# A nanobody against an actinomycete class I SAM-dependent methyltransferase

The surface this nanobody covers on its target, a class I SAM-dependent methyltransferase from Actinomycetes, consists of two helical stretches and the loops that follow them. Exposed methionine and leucine side chains sit among polar and acidic neighbours.

Target sequence: MSATVPRSDEASPWRAGPYSDAVRSGCSPLFLRRADGRLLPLDVERWCAGADGADMTVLQRCEEAVLDIGCGPGRMLVALSQLGHSTLGIDVSPAAIARALRSGGRALHRCVFGDVPNEGRWGTALLMDGNVGIGGNPGTLLERVAEIVVPGGLLLAEAAPTDVDERFQVRIESGYGEGGASFPWAQVGISALAREARSAGWQDIEQWSSHGRSFIALRSTPRAT

Starting nanobody: EVQLVESGGGLVQPGGSLRLSCAASGVNTENNVMGWFRQAPGKGREFVATHIRKKGSSRTNYADSVKGRFTISRDNAGNSVYLQMNSLRAEDTAVYYCLFHKRRTRRGAQPKFYWGQGTQVTVSS

The predicted pose of the binder on its target:
Amino acid sequence: MSATVPRSDEASPWRAGPYSDAVRSGCSPLFLRRADGRLLPLDVERWCAGADGADMTVLQRCEEAVLDIGCGPGRMLVALSQLGHSTLGIDVSPAAIARALRSGGRALHRCVFGDVPNEGRWGTALLMDGNVGIGGNPGTLLERVAEIVVPGGLLLAEAAPTDVDERFQVRIESGYGEGGASFPWAQVGISALAREARSAGWQDIEQWSSHGRSFIALRSTPRAT
Amino acid sequence: EVQLVESGGGLVQPGGSLRLSCAASGVNTENNVMGWFRQAPGKGREFVATHIRKKGSSRTNYADSVKGRFTISRDNAGNSVYLQMNSLRAEDTAVYYCLFHKRRTRRGAQPKFYWGQGTQVTVSS
């Protein structure tokens, strides 16, 4: 059958102007505006910089070929390649993909819930920078990622730094006041993420913190024989 | 156990050269990464160069800031790595750390980074 690129570009908030503009510039303020009025800042500058010390703690744990889900401008892709991993990034933002490619990363315009190259054969998947919030239901996302990695494969995920377990509607908002369509999102701290992961068929094998960021290593649970 | 011993740091004038060495013990010589990271005062540890060794091949990677000035190489036995640093600049001043990373094939054990103690490089007139 035909290979399909996701066709939700008008509906995708991550394709919309404010996000694309911030990723292209690398310095524009960007936020997720919750329906209750709160703002969640997005650290575009970190995404566009090189991998930092906290990122290194994730990188040292990667196994085999690595899929970076929500790769953004590609900082993890570049670092993984420098460490000799076969790697691919996926993101729904064409601007993020373009920047990742310019940085020397390998990246494709794909949705994690759609067709993913080499599905079932990835050794490690990454959900960095709050990407556990993709789709607004961490449990559903974690079940999907279990289909993407090999049996017994690894997921390295970043949790929110605080003890939260929240689902809400957001829109992307620039420092210039522009916004996009509302979409579901989630924030989960380490305890909530571990609970969601166990329910989705992942074994929690390690949790750690570095530079105020919280991470978990999850092993896909193989069937007993 | 993996141990890494760096040497070759020192004080040098801008435009000068230094050669860093890192000797690894307790390592195998295939399917690993050796390389260099550096840390300037008040900054995080940043990538400089890697030498990736796979069965039948090798590859090198460099940070953009050092391309054309620094060359990473490895001895024939594969347990030492070198960094030839030419055309040094003030911004190259840092502690340089040797990295060893054994790339995991799937065996259930988690791979990790091994670091040396660091060697100081100071570029100053």

All structures and effects on binding described here are computed, not measured. Numbering is sequential along each chain, with no antibody scheme applied.

At the start, the binder's Phe37, Phe113 and Trp115 gather around target Met56, and Phe113 also reaches Leu59, Gln60 and Leu83. Binder Phe47, Thr50 and Asn61 meet target Gln82, while binder Ile52 and Arg103 lie against target Gly84. Each variant is built on the current lead and compared with it.

## CDR2 and CDR3 around target Gly84

The I52V/R106V/K112Y variant is a much poorer predicted binder than the starting design. Before the swaps, Ile52 in CDR2 rests on target Gly84, while Arg106 and Lys112 in CDR3 only graze target Glu64 and Gln60. The variant cannot be placed reliably on the target, so there are no new contacts to interpret and no single swap to blame. The starting design stays.

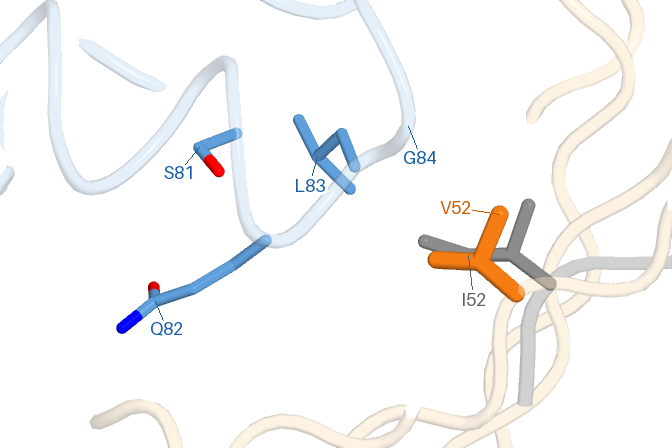
The I52V swap near target Ser81, Gln82, Leu83 and Gly84, with the old side chain in gray, the new one in orange and target residues in blue. The close-ups each come from a single predicted structure, whose polar contacts are dashed; the discussion ignores those that don't recur across predictions.

R103I/R106V/K112Y gives a better predicted binder. In CDR3, Ile103 keeps the contact with target Gly84 but gives up the arginine's hydrogen bond to its backbone. Val106 finds a nonpolar contact with target Gly123 and Val150, and Tyr112 has no lasting partner. Binder Phe113 loses touch with target Leu59.

Meanwhile, binder Lys54 gains a salt bridge to target Glu64 and hydrogen bonds to Ser86 and the Gly84 backbone. Removing nearby positive charges may let this lysine settle in, though the comparison cannot divide the credit among the swaps. All three are carried forward.

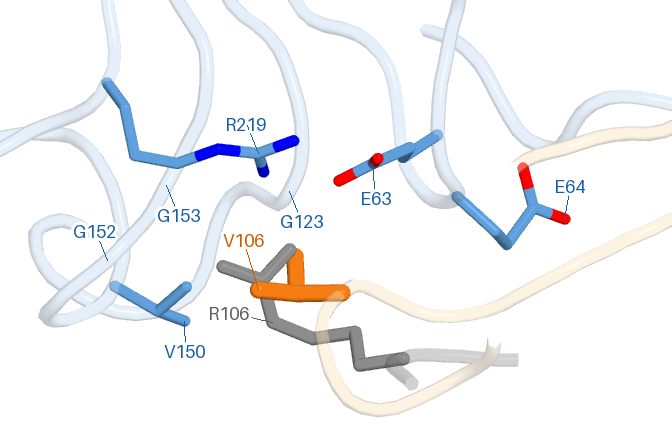
The R106V swap, with target Glu63, Glu64, Gly123 and Val150 among the residues drawn.

With I52V alone, the new lead becomes a better predicted binder again, and the swap is kept. Valine touches target Gly84 just as isoleucine does, so the contacts do not explain the gain. This design differs from the first variant only by R103I, which suggests that isoleucine at 103 matters a good deal in this background.

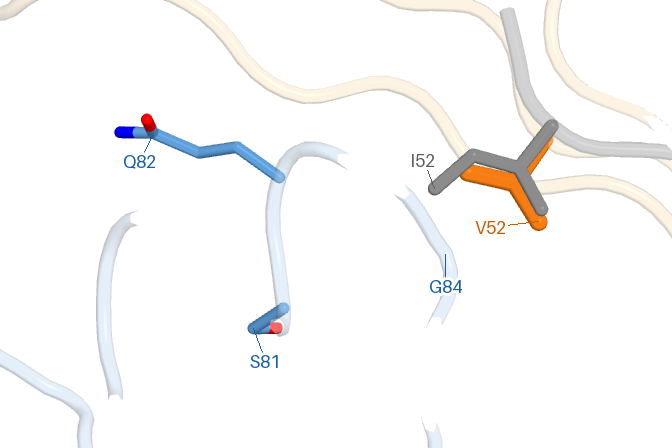
The I52V swap beside target Ser81, Gln82 and Gly84.

## CDR1 at target Leu83

V33A also yields a better predicted binder and joins the current lead. The smaller CDR1 residue still touches target Leu83. Binder Phe113 regains target Leu59, while binder His101 loses a hydrogen bond to the Leu83 backbone. Trimming the side chain may let the neighbouring hydrophobic groups fit together more closely.

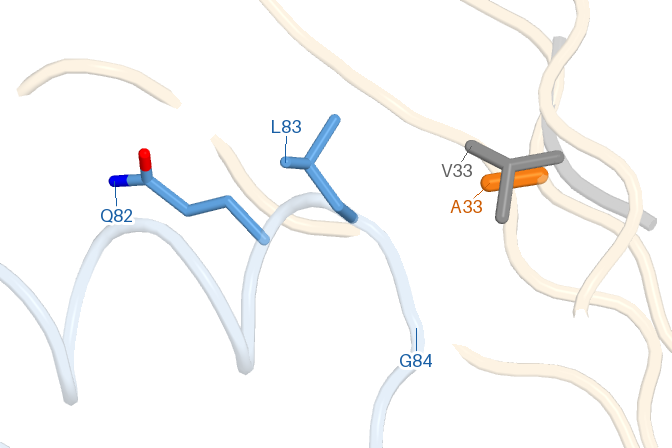
The V33A swap next to target Gln82, Leu83 and Gly84.

## Around target Glu64 and Ser81

The K54N/R59L/Y112T variant is a poorer predicted binder and is dropped. In CDR2, the short, neutral Asn54 only brushes target Gly84, losing the lysine's salt bridge and hydrogen bonds. Leu59 of the binder cannot replace the arginine's hydrogen bond to the target Ser81 backbone.

Thr112 does gain a hydrogen bond to the target Gln60 backbone, and binder Ile103 trades contact with target Glu64 for His85. The lost lysine network is a plausible cause of the decline, but it is not isolated here.

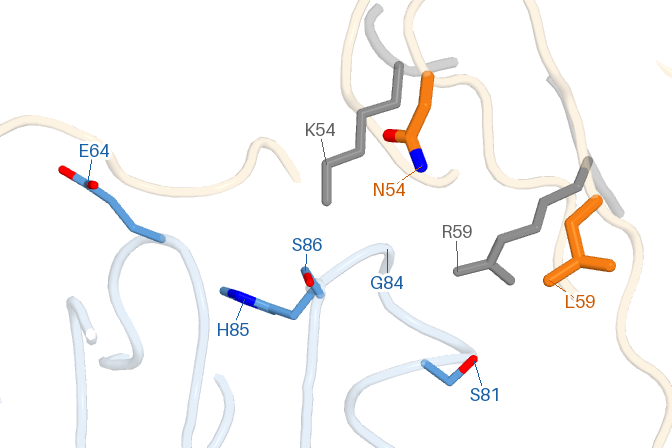
The K54N and R59L swaps with target Glu64, Ser81, Gly84, His85 and Ser86.

A much poorer predicted binder results from I103T, so isoleucine stays. It lies against both target Glu64 and Gly84, whereas the smaller, polar threonine keeps only Gly84. Binder Lys54 loses its links to Glu64 and Ser86, and the backbone hydrogen bond between binder Arg104 and Glu64 disappears.

New contacts from binder Phe37 to target Leu83, His101 to His85 and the Thr105 backbone to Glu64 do not compensate. Ile103 appears to support the polar contacts around it.

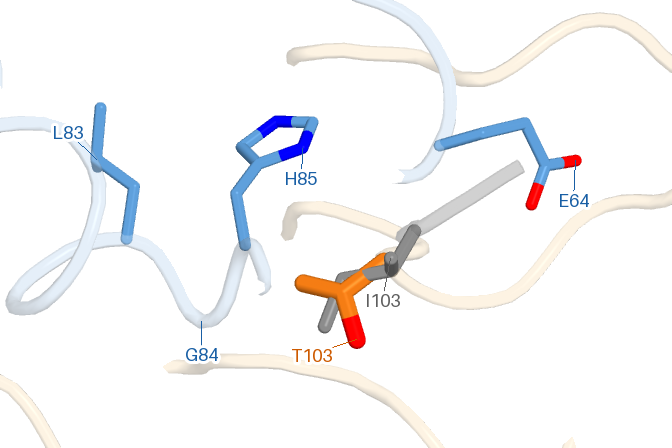
The I103T swap among target Glu64, Leu83, Gly84 and His85.

R59N is about as good a predicted binder as the current lead, which remains in place. Asparagine loses the arginine's hydrogen bond to the target Ser81 backbone and finds no regular partner. That bond therefore seems dispensable, perhaps because water can satisfy the same groups. This also points suspicion in the K54N/R59L/Y112T variant toward Lys54.

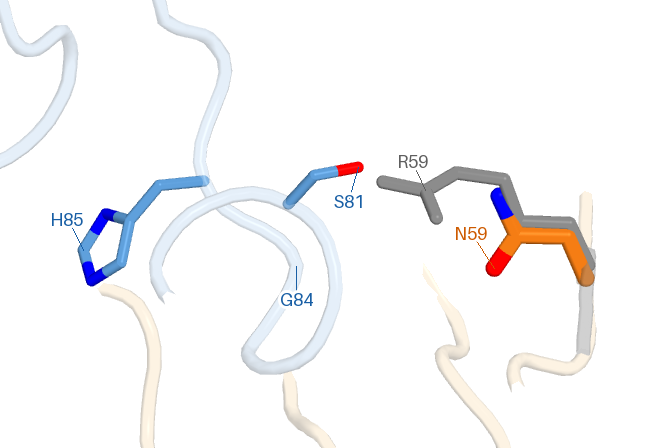
The R59N swap near target Ser81, Gly84 and His85.

## Along CDR3

With A109Y, the design is neither a better nor a poorer predicted binder, and the swap is not adopted. Neither alanine nor tyrosine at this CDR3 position makes sustained contact with the target, so the added ring apparently has nothing to bury itself against.

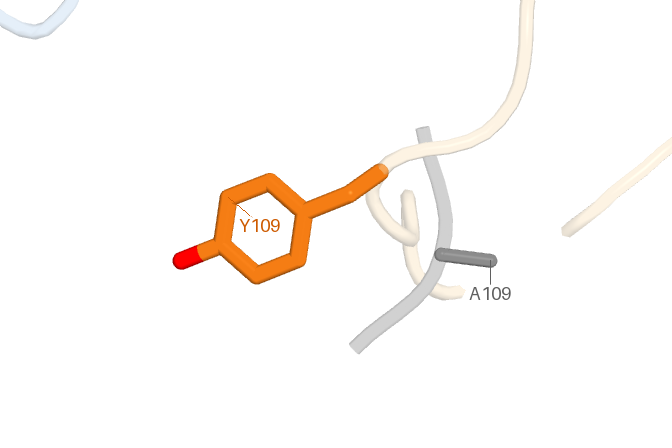
The A109Y swap, with the old binder overlaid on the new pose and no target residue near enough to draw.

I103K makes a much poorer predicted binder and is discarded. The isoleucine's contacts with target Glu64 and Gly84 give way to a complex too uncertain to interpret. A lysine near a glutamate can look attractive, but binder Lys54 already pairs with Glu64. A second flexible cation may compete with it while removing a compact hydrophobic support.

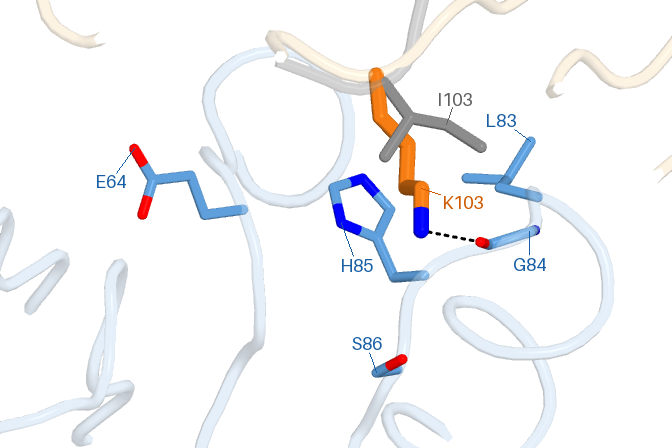
The I103K swap with target Glu64, Leu83, Gly84, His85 and Ser86.

The three CDR3 swaps H101S/R104E/T105V likewise produce a much poorer predicted binder, with no dependable binding geometry. In the current lead, which is retained, His101 touches target Leu83 and hydrogen bonds to His85. Arg104 pairs backbone to backbone with target Glu64, and Thr105 skims Glu63 and Glu64.

Serine is probably too short to do the histidine's job, and Glu104 brings negative charge toward an acidic loop. Either could contribute, but their effects cannot be separated.

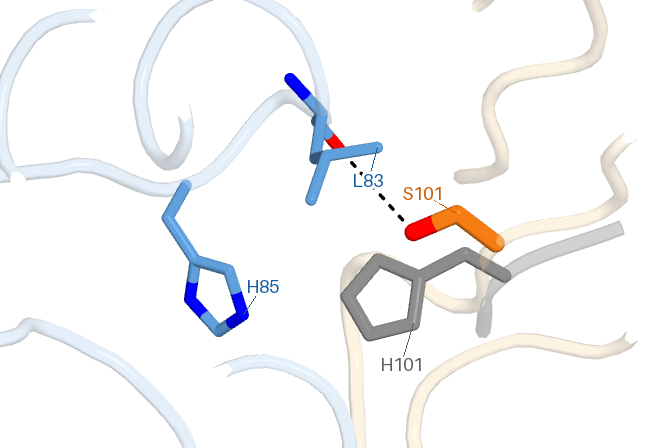
The H101S swap beside target Leu83 and His85.

K54R/I103F/F113I is a much poorer predicted binder too, and is set aside. It alters the lysine that pairs with target Glu64, the isoleucine over Glu64 and Gly84, and the ring that spans target Met56, Leu59, Gln60 and Leu83. No trustworthy arrangement emerges for the variant. Each swap preserves charge or hydrophobicity, so shape may be the problem, though the responsible position is unknown.

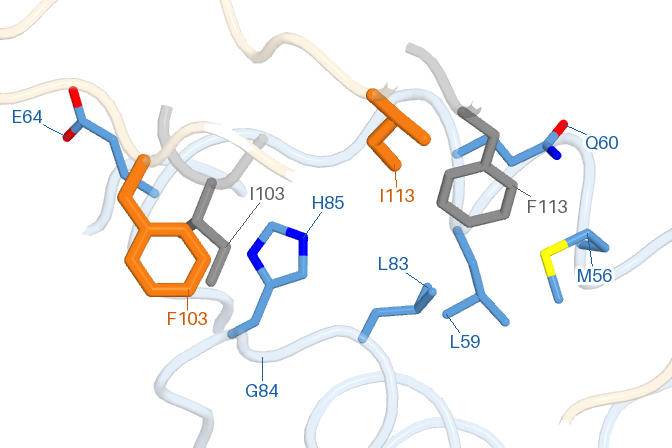
The F113I and I103F swaps with target Met56, Leu59, Gln60, Glu64, Leu83 and Gly84 among the residues drawn.

F113Y on its own gives a poorer predicted binder, so phenylalanine remains. Tyrosine keeps target Met56, Gln60 and Leu83 but loses Leu59. Nearby, binder Ala33 leaves Leu83 as Phe37 reaches it, and binder His101 moves its hydrogen bond from target His85 to the Leu83 backbone while still lying against His85. The added hydroxyl probably sits badly in this largely nonpolar patch and nudges its neighbours.

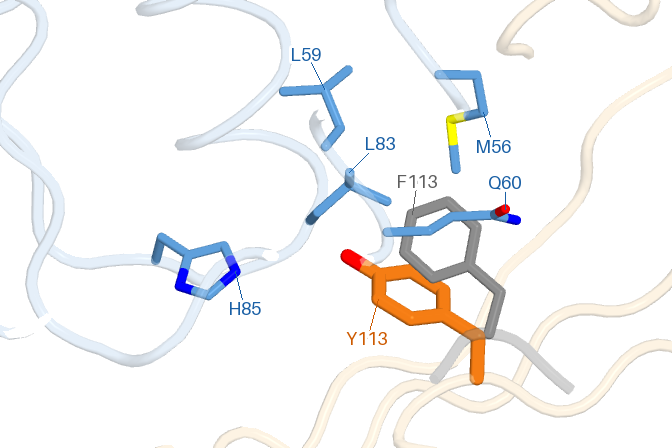
The F113Y swap among target Met56, Leu59, Gln60, Leu83 and His85.

## The CDR2 face and the CDR3 loop

Combining T50L/V52H/A109N makes a much poorer predicted binder, which is not kept. In the current lead, CDR2 residue Thr50 touches target Gln82 and hydrogen bonds to its backbone, Val52 rests on target Gly84, and Ala109 is free of the target.

The variant's position is unresolved. Leucine cannot make the threonine's hydrogen bond and histidine may crowd Gly84, so the CDR2 swaps are the likelier culprits, though neither is tested alone.

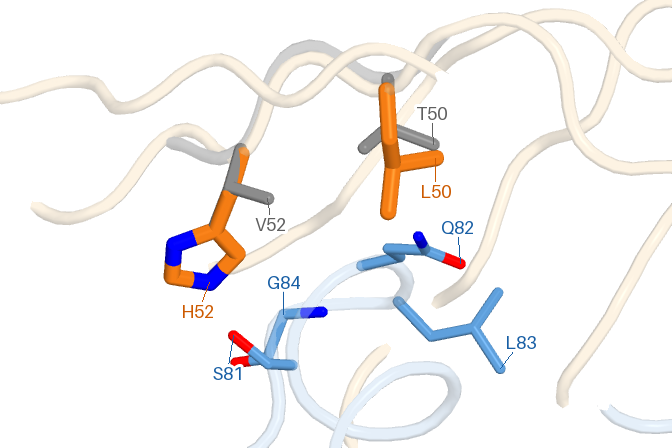
The V52H and T50L swaps near target Ser81, Gln82, Leu83 and Gly84, with the variant overlaid on the earlier design's pose.

A109V is an essentially equivalent predicted binder, and the current lead stands. Like alanine and tyrosine, valine here stays clear of the target. Binder His101 again shifts its hydrogen bond from target His85 to the Leu83 backbone while touching His85, which suggests that this switch costs little in itself.

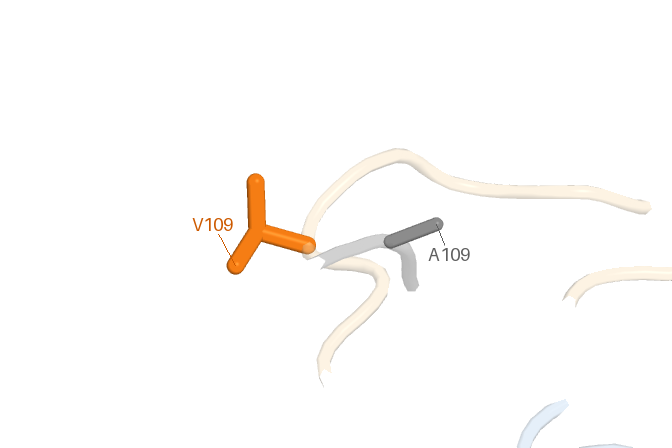
The A109V swap, with the old binder overlaid on the new pose and no target residue within drawing range.

Swapping in valine with I103V leaves a much poorer predicted binder. It still touches target Glu64 and Gly84. Binder Thr105 gains contact with Glu64 and Arg107 with target Gly152, while Phe113 loses target Leu59. These changes do not readily explain so large a drop, but together with threonine and lysine, the result suggests a need for isoleucine's particular size and shape. The swap is not kept.

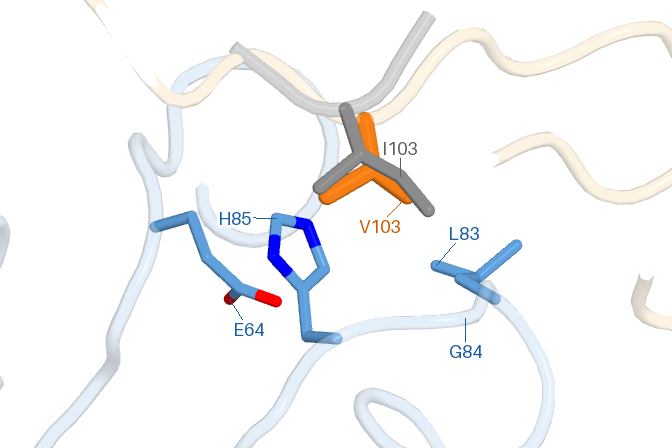
The I103V swap among target Glu64, Leu83, Gly84 and His85.

## The complete interface

The best design carries V33A/I52V/R103I/R106V/K112Y. It is a much better predicted binder than the starting nanobody, and its interface is modelled with confidence.

Final nanobody: EVQLVESGGGLVQPGGSLRLSCAASGVNTENNAMGWFRQAPGKGREFVATHVRKKGSSRTNYADSVKGRFTISRDNAGNSVYLQMNSLRAEDTAVYYCLFHKIRTVRGAQPYFYWGQGTQVTVSS

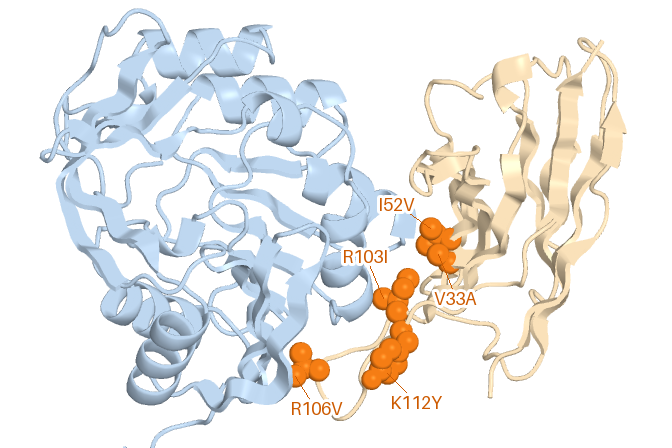
The whole final complex, with the target in pale blue, the binder in pale orange and side chains that differ from the start as orange spheres.

The predictions favor aromatic cover for target Met56 from binder positions 37, 113 and 115, with phenylalanine rather than tyrosine at 113 to reach Leu59 as well. Small nonpolar residues suit the surface at target Leu83 and Gly84: alanine at binder position 33 and valine at 52.

At target Glu64 and Gly84, the clearest preference is for isoleucine at binder position 103. Beside it, Lys54 supplies a long, positive side chain and Arg104 a backbone hydrogen bond. Binder Thr50 and His101 provide hydrogen bonds at target Gln82 and His85, although support for keeping them, as for Lys54, comes from combined swaps.

Binder position 109 tolerates the swaps tried alone, and 59 accepts asparagine, with no predicted gain at either. The predictions argue against shortening or charging residue 103, adding a hydroxyl at 113, and changing several central contact residues at once.